# Nanobody replacements against a bacterial GIY-YIG domain-containing protein

The target is a bacterial GIY-YIG domain-containing protein.

Target sequence: MKQRKFYVYIITNKNNTTFYIGVSDNLMRRMFEHRNELIDGFSKKYQLHKLVYFEEFNYIYNAIRREKQLKNWHRDWKINLIKKDNPNFKDLSEEWFEEMPKQVRHDKKRDSEISSG

Starting nanobody, numbered sequentially along the chain: QVQLQESGGGLVQPGGSLRLSCAASGSSISDFAVGWYRQDPGKGRELVALIFNDDVAYYAGSVKGRFTISRDNAKNTVYLEMSSLKPEDTAVYYCNAGGLGRRYGSERFWGQGTQVTVSS

Predicted structure:
């Protein structure tokens, strides 16, 4: 039986100057949303489309705790964390999606399991 | 390995309806994001609709309100129900299944396509 997974992730802009930390139960869908700017707020404002780090968890409360921890870290500590496995700041989601549309709309059932609440 | 086979295309008058099917074999696509793409002659492919493994779906603005993507995991099949068809919907329609591979990678599979022609 497939166990539900939760992810803490870090996204950044093209120049690696602004970072955002989030939590999701569907990382692939969340990255589609970020890359297409379908989420209002900080990540859209600064065009944070590049996934540079993520961690997988079996339990939501551990993911939320990690998210809060990383948000409180000094910038240099976040950069060192990313560089451990991704020293060149490559977009880890680059090959997840083919051909991005000019405009994308959400017109069907959305099961939001985003658990920042 | 996943193999995808599209079906259900054909010739239809403007305002008509069609149902495309993307049948998968080899392995289950229940954990995959599955999308329909279309391609006009001489142009690149564009995303038409995408459904994630949690059944959240997205649509191109040009098909909003006219097309519905759905997933039937028991049949290992994804559908695109098209209504109010227009001549500009004429294209070869391709199914694509993509999932997270091992760490930092992904797996993507394409079907061979099915022709949809909307003409008087």
């Amino acid at each position: 039986m497939k166990q539900r997974k939760f992810y803490v992730y870090i996204i950044t802009n093209k120049n690696n100057t602004t970072f955002y930390i989030g939590v999701s139960d569907n990382l692939m869908r969340r990255m589609f949303e970020h890359r297409n700017e379908l989420i209002d707020g900080f990540s859209k404002k600064y065009q944070l489309h590049k996934l540079v780090y993520f961690e997988e968890f079996n339990y939501i409360y551990n993911a939320i705790r990690r998210e809060k921890q990383l948000k409180n870290w000094h910038r240099d500590w976040k950069i060192n964390l990313i560089k451990k496995d991704n020293p060149n700041f490559k977009d880890l989601s680059e090959e997840w999606f083919e051909e991005m549309p000019k405009q994308v709309r959400h017109d069907k059932k959305r099961d939001s399991e985003i658990s920042s609440g | 390995q996943v193999q995808l086979q599209e079906s259900g295309g054909g010739l239809v008058q403007p305002g008509g309806s069609l149902r495309l099917s993307c049948a998968a074999s080899g392995s289950s696509i229940s954990d995959f994001a599955v999308g329909w793409y279309r391609q006009d002659p001489g142009k690149g492919r564009e995303l038409v609709a995408l459904i994630f493994n949690d059944d959240v779906a997205y649509y191109a603005g040009s098909v909003k309100g006219r097309f519905t993507i759905s997933r039937d995991n028991a049949k290992n099949t994804v559908y695109l129900e098209m209504s109010s068809l227009k001549p500009e919907d004429t294209a070869v329609y391709y199914c694509n299944a993509g999932g997270l591979g091992r760490r930092y990678g992904s797996e993507r599979f394409w079907g061979q396509g099915t022709q949809v022609t909307v003409s008087s």

All structures and outcomes described here are computed predictions, and none comes from an experiment.

## Trial 1: Arg108Lys

In the starting design, which serves as the first reference, the binder's CDR3 residue Arg108 rests against target Glu98 and forms a salt bridge with it. With lysine here, predicted binding is stronger, and the variant becomes the reference. In a shifted pose, Lys108 keeps the salt bridge and adds a hydrogen bond to the backbone of target Glu95. The shorter cation may fit this acidic loop more readily.

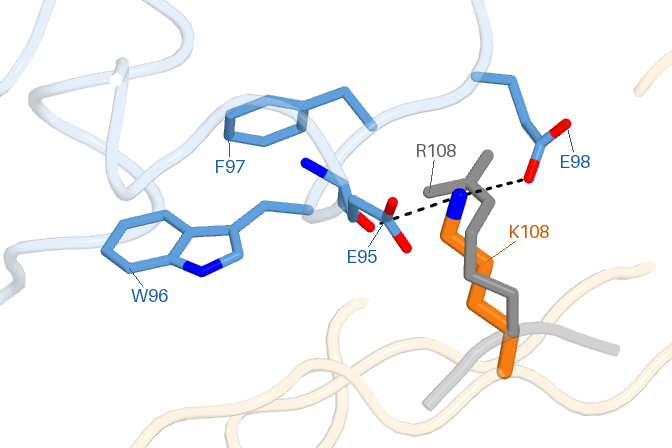
Arg108Lys, with the old side chain in gray, the new one in orange, and target Glu95, Trp96, Phe97 and Glu98 in blue. The close-ups each come from a single predicted structure, whose polar contacts are dashed; the text follows the consensus of the predictions, so the two can differ.

## Trial 2: Phe52Gln/Ser106His

Phe52 in CDR2 lies against target Met28, Arg29, Phe32 and Phe97, while Ser106 in CDR3 contacts target Trp96 and hydrogen-bonds to the Glu95 backbone. The pair is predicted to impair binding severely and is discarded. No reliable pose emerges. Losing an aromatic ring from a largely hydrophobic patch is a plausible cause, although His106 may contribute.

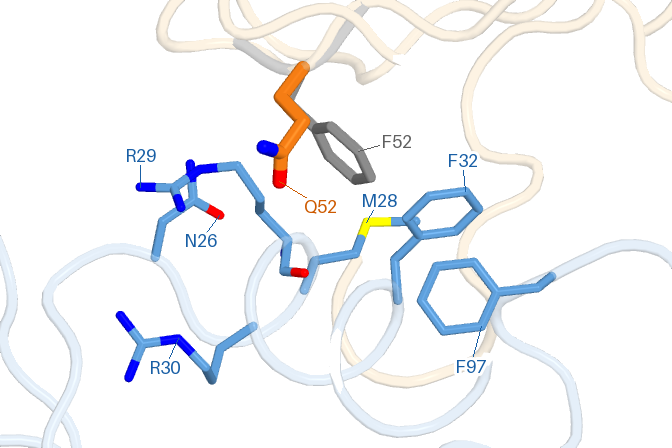
Phe52Gln laid onto the earlier design's pose, near target Met28, Arg29, Phe32 and Phe97.

## Trial 3: Tyr58Thr/Tyr59Leu

Tyr58 in CDR2 contacts target Arg29, Phe32, Glu33, Leu38 and Ile114, with a hydrogen bond to Glu33. Its neighbor Tyr59 only grazes the target's C-terminal tail. The variant is a much poorer predicted binder, so the reference stands. The pose moves, Thr58 reaches only target Phe32, and Leu59 has no lasting contact. Threonine is probably too small to cover the surface beneath the ring.

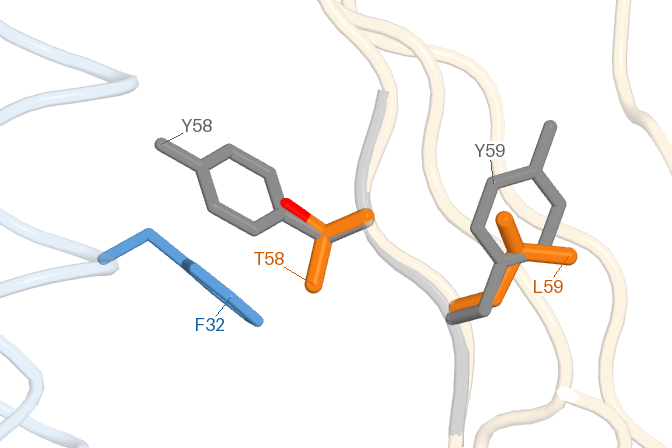
Tyr58Thr/Tyr59Leu near target Phe32, with the old binder laid onto the new pose.

## Trial 4: Tyr58His/Lys108Tyr

These replacements alter both Tyr58, which lies on the target helix around Phe32, and Lys108, which pairs with target Glu98. The predicted effect is strongly negative, and neither is kept. In an altered pose, His58 touches only target Phe32 and Leu38. Tyr108 hydrogen-bonds to the backbone of target Trp96 and Phe97, but these bonds apparently cannot offset the lost salt bridge and reduced helix coverage.

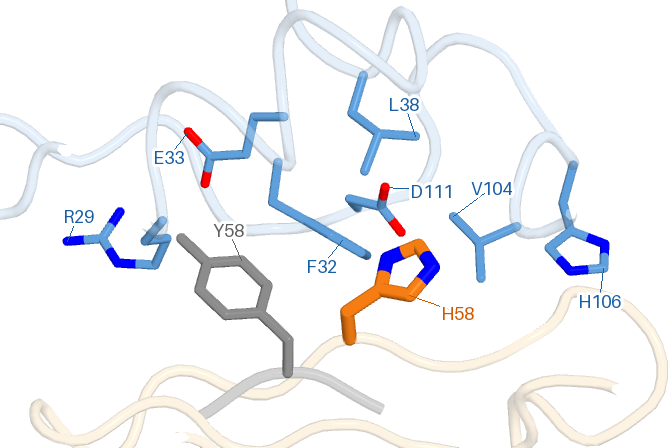
Tyr58His beside target Arg29, Phe32, Glu33 and Leu38.

## Trial 5: Asn53Ser/Ser106Val

Asn53 in CDR2 hydrogen-bonds to target Asn26, and the binder's Ser106 engages target Trp96 and the Glu95 backbone. This variant is predicted to bind better and becomes the reference. Ser53 preserves its hydrogen bond, while Val106 gives up the backbone bond but stays on the tryptophan. The binder's Leu100 also gains contact with target Tyr7. Valine may suit the indole surface better than serine does, though the two replacements are not tested separately.

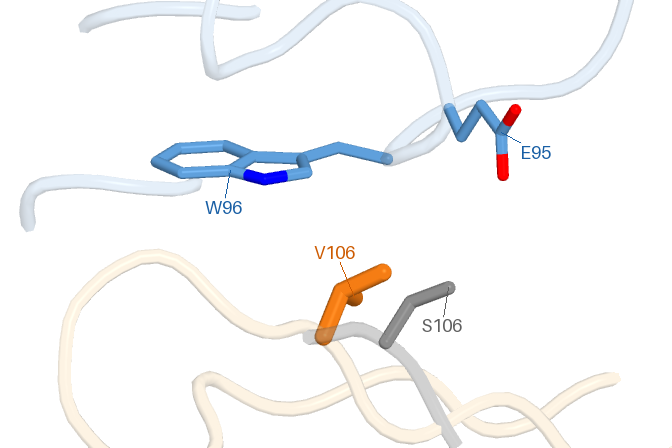
Ser106Val next to target Glu95 and Trp96.

## Trial 6: Phe52Leu

The binder's Phe52, seated among target Met28, Arg29, Phe32 and Phe97, is now replaced alone. Predicted binding is far weaker, and phenylalanine stays. The variant cannot be placed on the target with confidence. Because leucine is also hydrophobic, the result suggests that the site depends on the ring's size and flat shape.

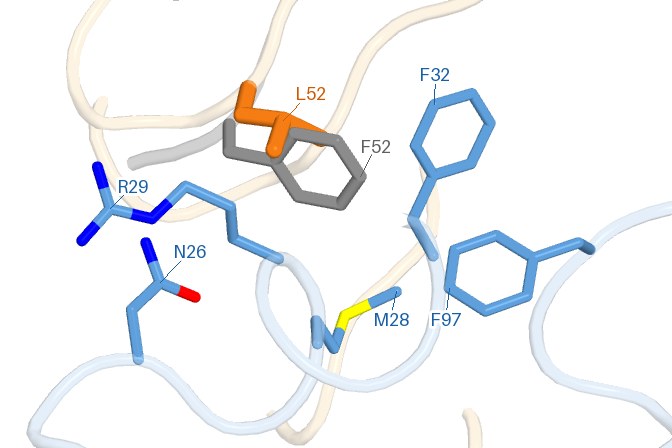
Phe52Leu with target Asn26, Met28, Arg29, Phe32 and Phe97.

## Trial 7: Tyr58Asn/Tyr104Gln

In this reference, Tyr58 contacts target Phe32, Glu33, Leu38, Val104 and His106, and Tyr104 in CDR3 lies on target Phe54 and Leu92. The replacements are predicted to impair binding and are dropped. Asn58 retains only target Phe32, and Gln104 finds no stable partner. The small amides probably bury less nonpolar surface than the rings do.

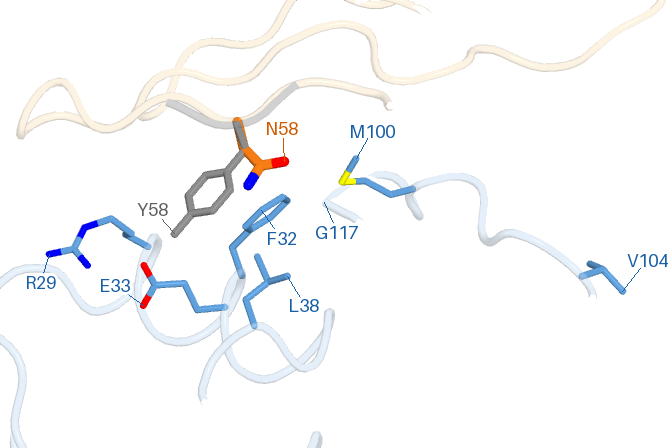
Tyr58Asn near target Arg29, Phe32, Glu33 and Leu38.

## Trial 8: Phe52Pro/Tyr59Leu

Phe52 occupies the patch around target Met28 and Phe32, while the binder's Tyr59 touches target Asp107 and shares a backbone hydrogen bond with target Arg105. The variant is predicted to bind far worse and is set aside. Its pose is too uncertain to assign contacts. Proline removes the ring and may also distort CDR2, although a contribution from Leu59 cannot be excluded.

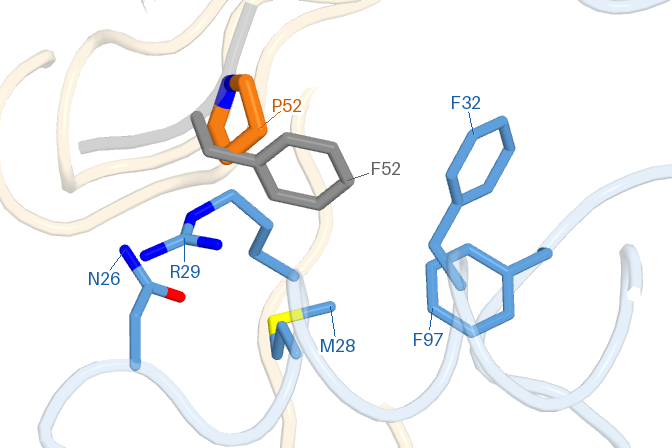
Phe52Pro laid onto the earlier design's pose, beside target Met28, Arg29, Phe32 and Phe97.

## Trial 9: Ser53Asn/Lys108Arg

Two binder positions return to their starting residues: Ser53, bonded to target Asn26, and Lys108, engaged with target Glu95 and Glu98. The predicted effect is negative, leaving the reference unchanged. Both restored residues keep these interactions, so their own contacts do not explain the result. Elsewhere, Leu100 loses target Tyr7, and Tyr104 exchanges target Leu92 for Tyr7 and Glu56, which may reflect a less favorable seating of CDR3.

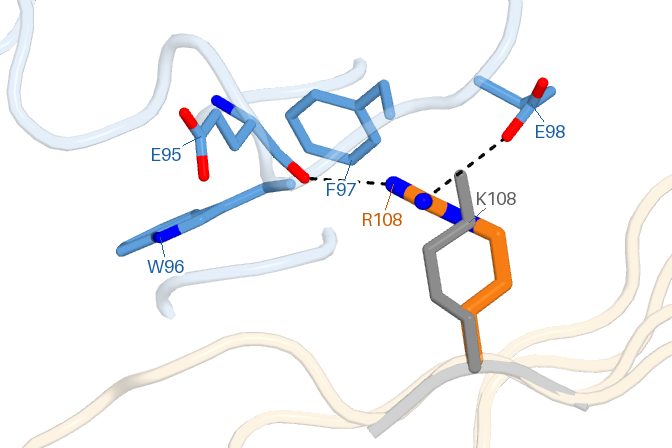
Lys108Arg near target Glu95 to Glu98, with the old binder laid onto the new pose.

## Trial 10: Asp55Pro/Lys108Glu

Asp55 in CDR2 only brushes target Arg110, whereas Lys108 forms the salt bridge to target Glu98. Predicted binding is much weaker, and the pair is rejected. Neither new residue holds a contact, the pose shifts, and framework Trp110 parts from target Glu98. Repulsion between Glu108 and the acidic target loop is a likely cause, possibly compounded by proline constraining CDR2.

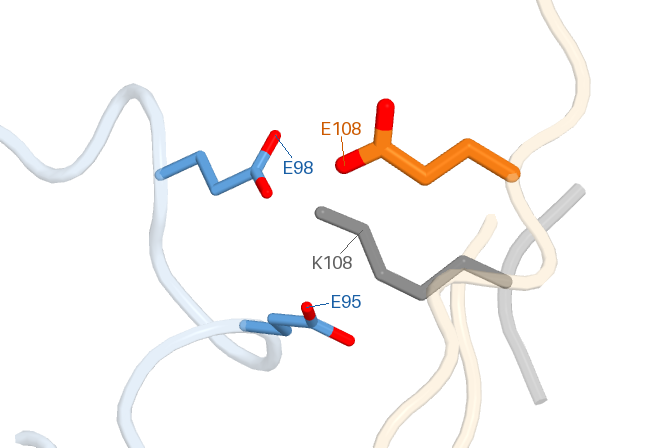
Lys108Glu with target Glu95 and Glu98.

## Trial 11: Tyr58Phe

This replacement removes the hydroxyl from Tyr58, which hydrogen-bonds to target Glu33 and lies against target Phe32 and Leu38. Predicted binding is essentially unchanged, and the reference is retained. Phe58 lacks the hydrogen bond but still covers these residues, along with target Arg29. The ring therefore appears to matter more than the hydroxyl.

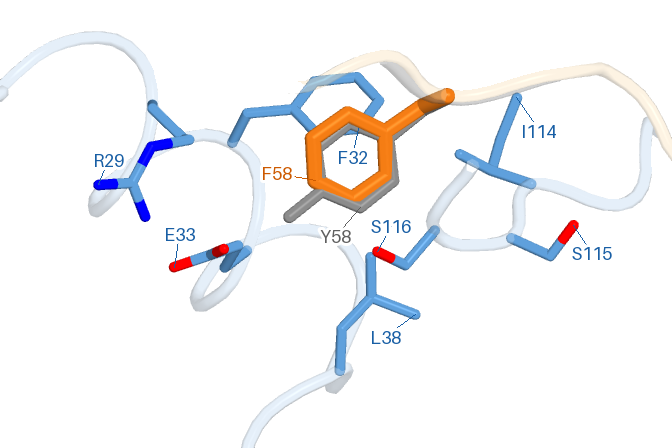
Tyr58Phe among target Arg29, Phe32, Glu33 and Leu38, with the old binder laid onto the new pose.

## Trial 12: Leu50Phe/Arg103Glu

Leu50 in CDR2 contacts target Phe32, and Arg103 in CDR3 has only marginal contact with target Phe54. The result is a poorer predicted binder that is not carried forward. Phe50 adds target Phe97, while Glu103 makes no persistent contact. The contacts offer no clear explanation, though crowding at position 50 or the charge reversal could be responsible.

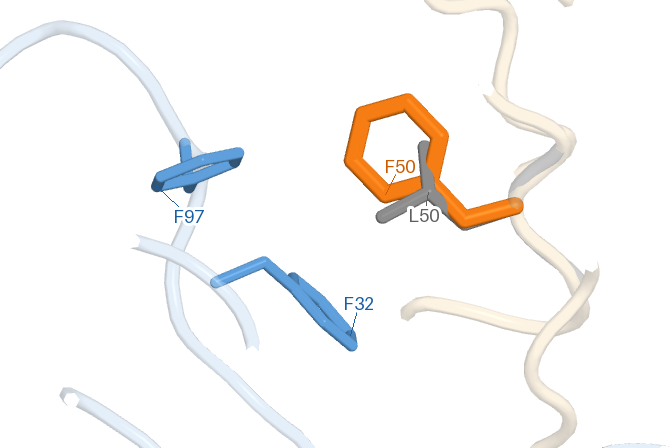
Leu50Phe beside target Phe32 and Phe97.

## Trial 13: Asp54Arg/Leu100Phe

Asp54 in CDR2 hydrogen-bonds to target Asn26 and forms a salt bridge with target Arg29, close to the like-charged target Asp25. Leu100 in CDR3 sits among target Tyr7, Leu27, Met28 and Trp96. The predicted effect is large and negative, so both original residues stay. Arg54 pairs with target Asp25 but approaches the positive target Arg4 and Arg29, while Phe100 keeps the leucine's partners. This points toward charge repulsion, without clearing the bulkier ring.

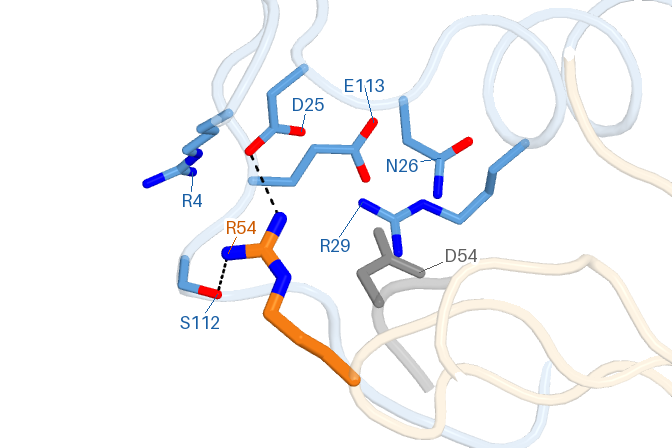
Asp54Arg near target Arg4, Asp25, Asn26, Arg29 and Ser112.

## Trial 14: Asp54Asn/Leu100Trp

Here Asp54, the partner of target Asn26 and Arg29, becomes neutral, and Leu100 is enlarged at the patch around target Tyr7 and Met28. The variant is predicted to bind much worse and is discarded. In a displaced pose, Asn54 only skims its former partners, and Trp100 gains target Phe54 but loses Tyr7. The missing salt bridge, the bulk of the indole, or both may account for the loss.

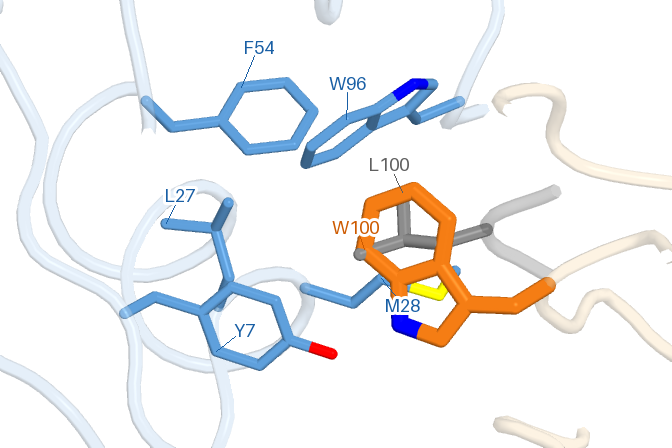
Leu100Trp with target Tyr7, Leu27, Met28, Phe54 and Trp96.

## Trial 15: Asp31Gly/Val106Ile

Asp31 in CDR1 forms a salt bridge with target Lys2, and Val106 rests on target Trp96. The predicted effect is neutral, and the reference stands. Gly31 loses the salt bridge, while Ile106 additionally reaches target Met28. Either both changes matter little, or the added packing compensates for the lost charge pair.

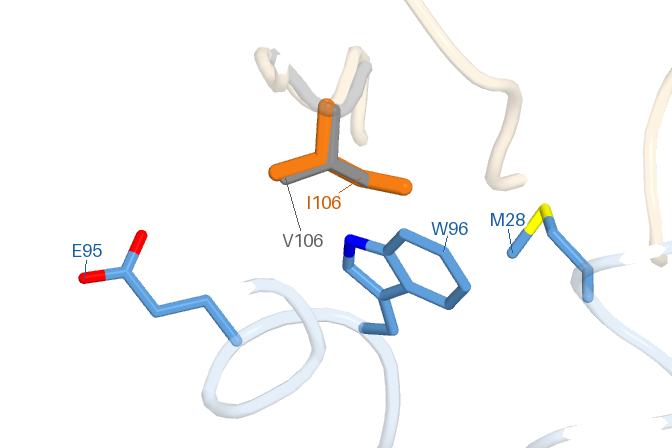
Val106Ile beside target Met28, Glu95 and Trp96.

## Trial 16: Tyr58Phe/Tyr59Arg

Tyr58 lies on the target helix and hydrogen-bonds to its Glu33, while Tyr59 contacts target Asp107 and the Arg105 backbone. The variant is predicted to bind about as well as the reference and is not adopted. Phe58 maintains the ring contacts, and Arg59 keeps the backbone hydrogen bond but loses target Asp107. A bond between backbones plausibly tolerates a change of side chain.

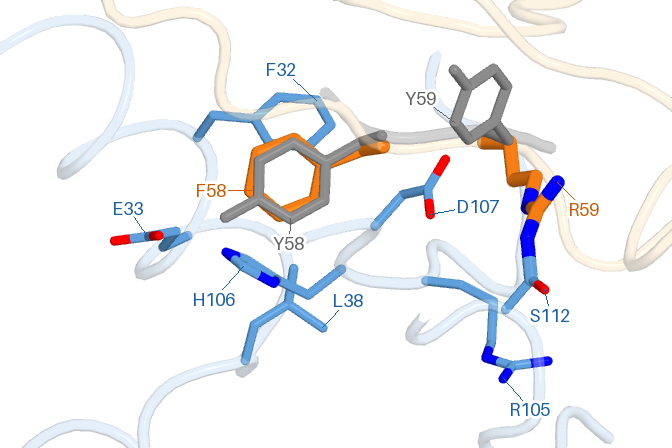
Tyr58Phe/Tyr59Arg near target Phe32, Glu33, Leu38, Arg105 and Asp107.

## Trial 17: Gly98Phe/Leu100Ser

Gly98 in CDR3 scarcely reaches target Met28, whereas Leu100 contacts target Tyr7, Leu27, Met28 and Trp96. Predicted binding is weaker, and neither replacement is kept. Phe98 gains target Met28, Trp96 and Phe97, but Ser100 retains only a faint contact with target Met28. The lost leucine packing may outweigh whatever the new ring supplies.

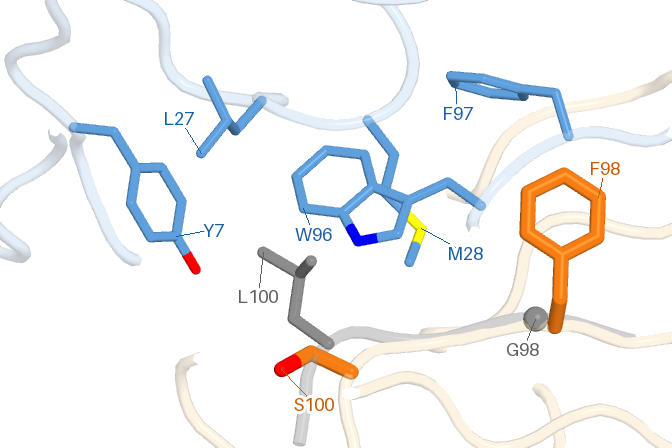
Gly98Phe/Leu100Ser with target Tyr7, Leu27, Met28, Trp96 and Phe97.

## Trial 18: Gly98Val/Gly99Met

The adjacent CDR3 residues Gly98 and Gly99 each make only glancing contact with target Met28. Together, the replacements are predicted to improve binding, and both are carried forward. The pose adjusts, Val98 settles against target Met28 and Trp96, and the binder's Leu50 gains target Phe97, while Met99 remains marginal. Valine probably fills unused hydrophobic space, and replacing two glycines may stiffen the loop, but neither replacement can be credited alone.

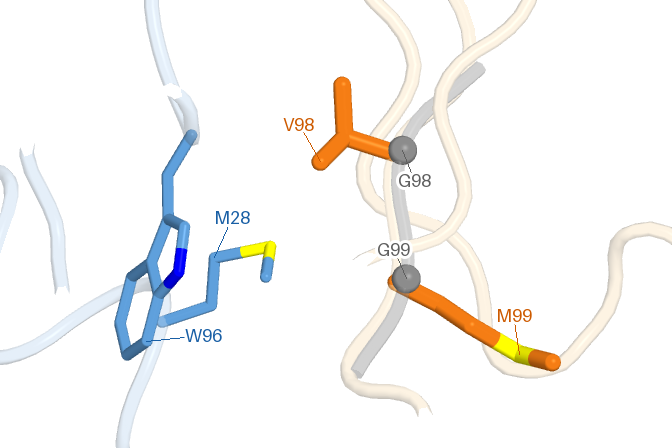
Gly98Val/Gly99Met next to target Met28 and Trp96.

## Final design

The best design carries Asn53Ser/Gly98Val/Gly99Met/Ser106Val/Arg108Lys and is a far better predicted binder than the starting nanobody, with a confidently modelled interface.

Final sequence: QVQLQESGGGLVQPGGSLRLSCAASGSSISDFAVGWYRQDPGKGRELVALIFSDDVAYYAGSVKGRFTISRDNAKNTVYLEMSSLKPEDTAVYYCNAVMLGRRYGVEKFWGQGTQVTVSS

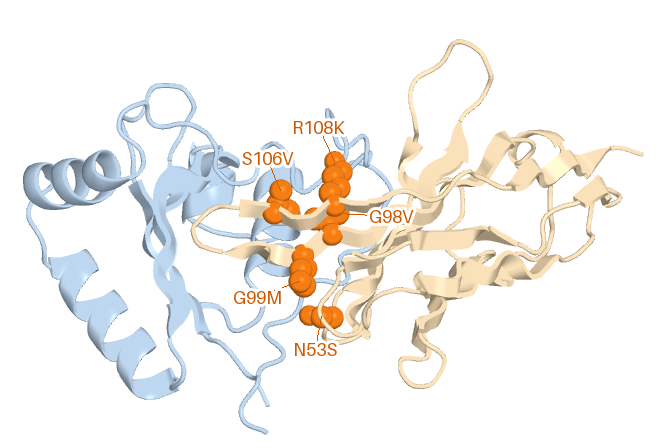
The final complex, with the target in pale blue, the binder in pale orange, and side chains that differ from the start as orange spheres.

## What the target wants from a binder

The predictions favor hydrophobic coverage of target Met28, Phe32, Trp96 and Phe97. In CDR2, this means phenylalanine at position 52 and either tyrosine or phenylalanine at 58, supported by Leu50. In CDR3, they favor moderately sized aliphatic residues, namely Val98, Leu100 and valine or isoleucine at 106, with Tyr104 covering target Phe54 and Leu92.

Polar contacts border this core. The binder's Ser53 and Asp54 hydrogen-bond to target Asn26, and Asp54 also pairs with target Arg29. Lysine is favored at position 108, where in the final design it keeps the hydrogen bond to the target Glu95 backbone but no longer forms the salt bridge. Framework Tyr37 and Trp110 lie against target Glu98.

The predictions argue most clearly against replacing Phe52, even with leucine. On the evidence of paired replacements, they also disfavor smaller polar residues at binder positions 58 and 104, loss of the negative charge at 54, aromatic residues or serine at 100, and glutamate or tyrosine at 108.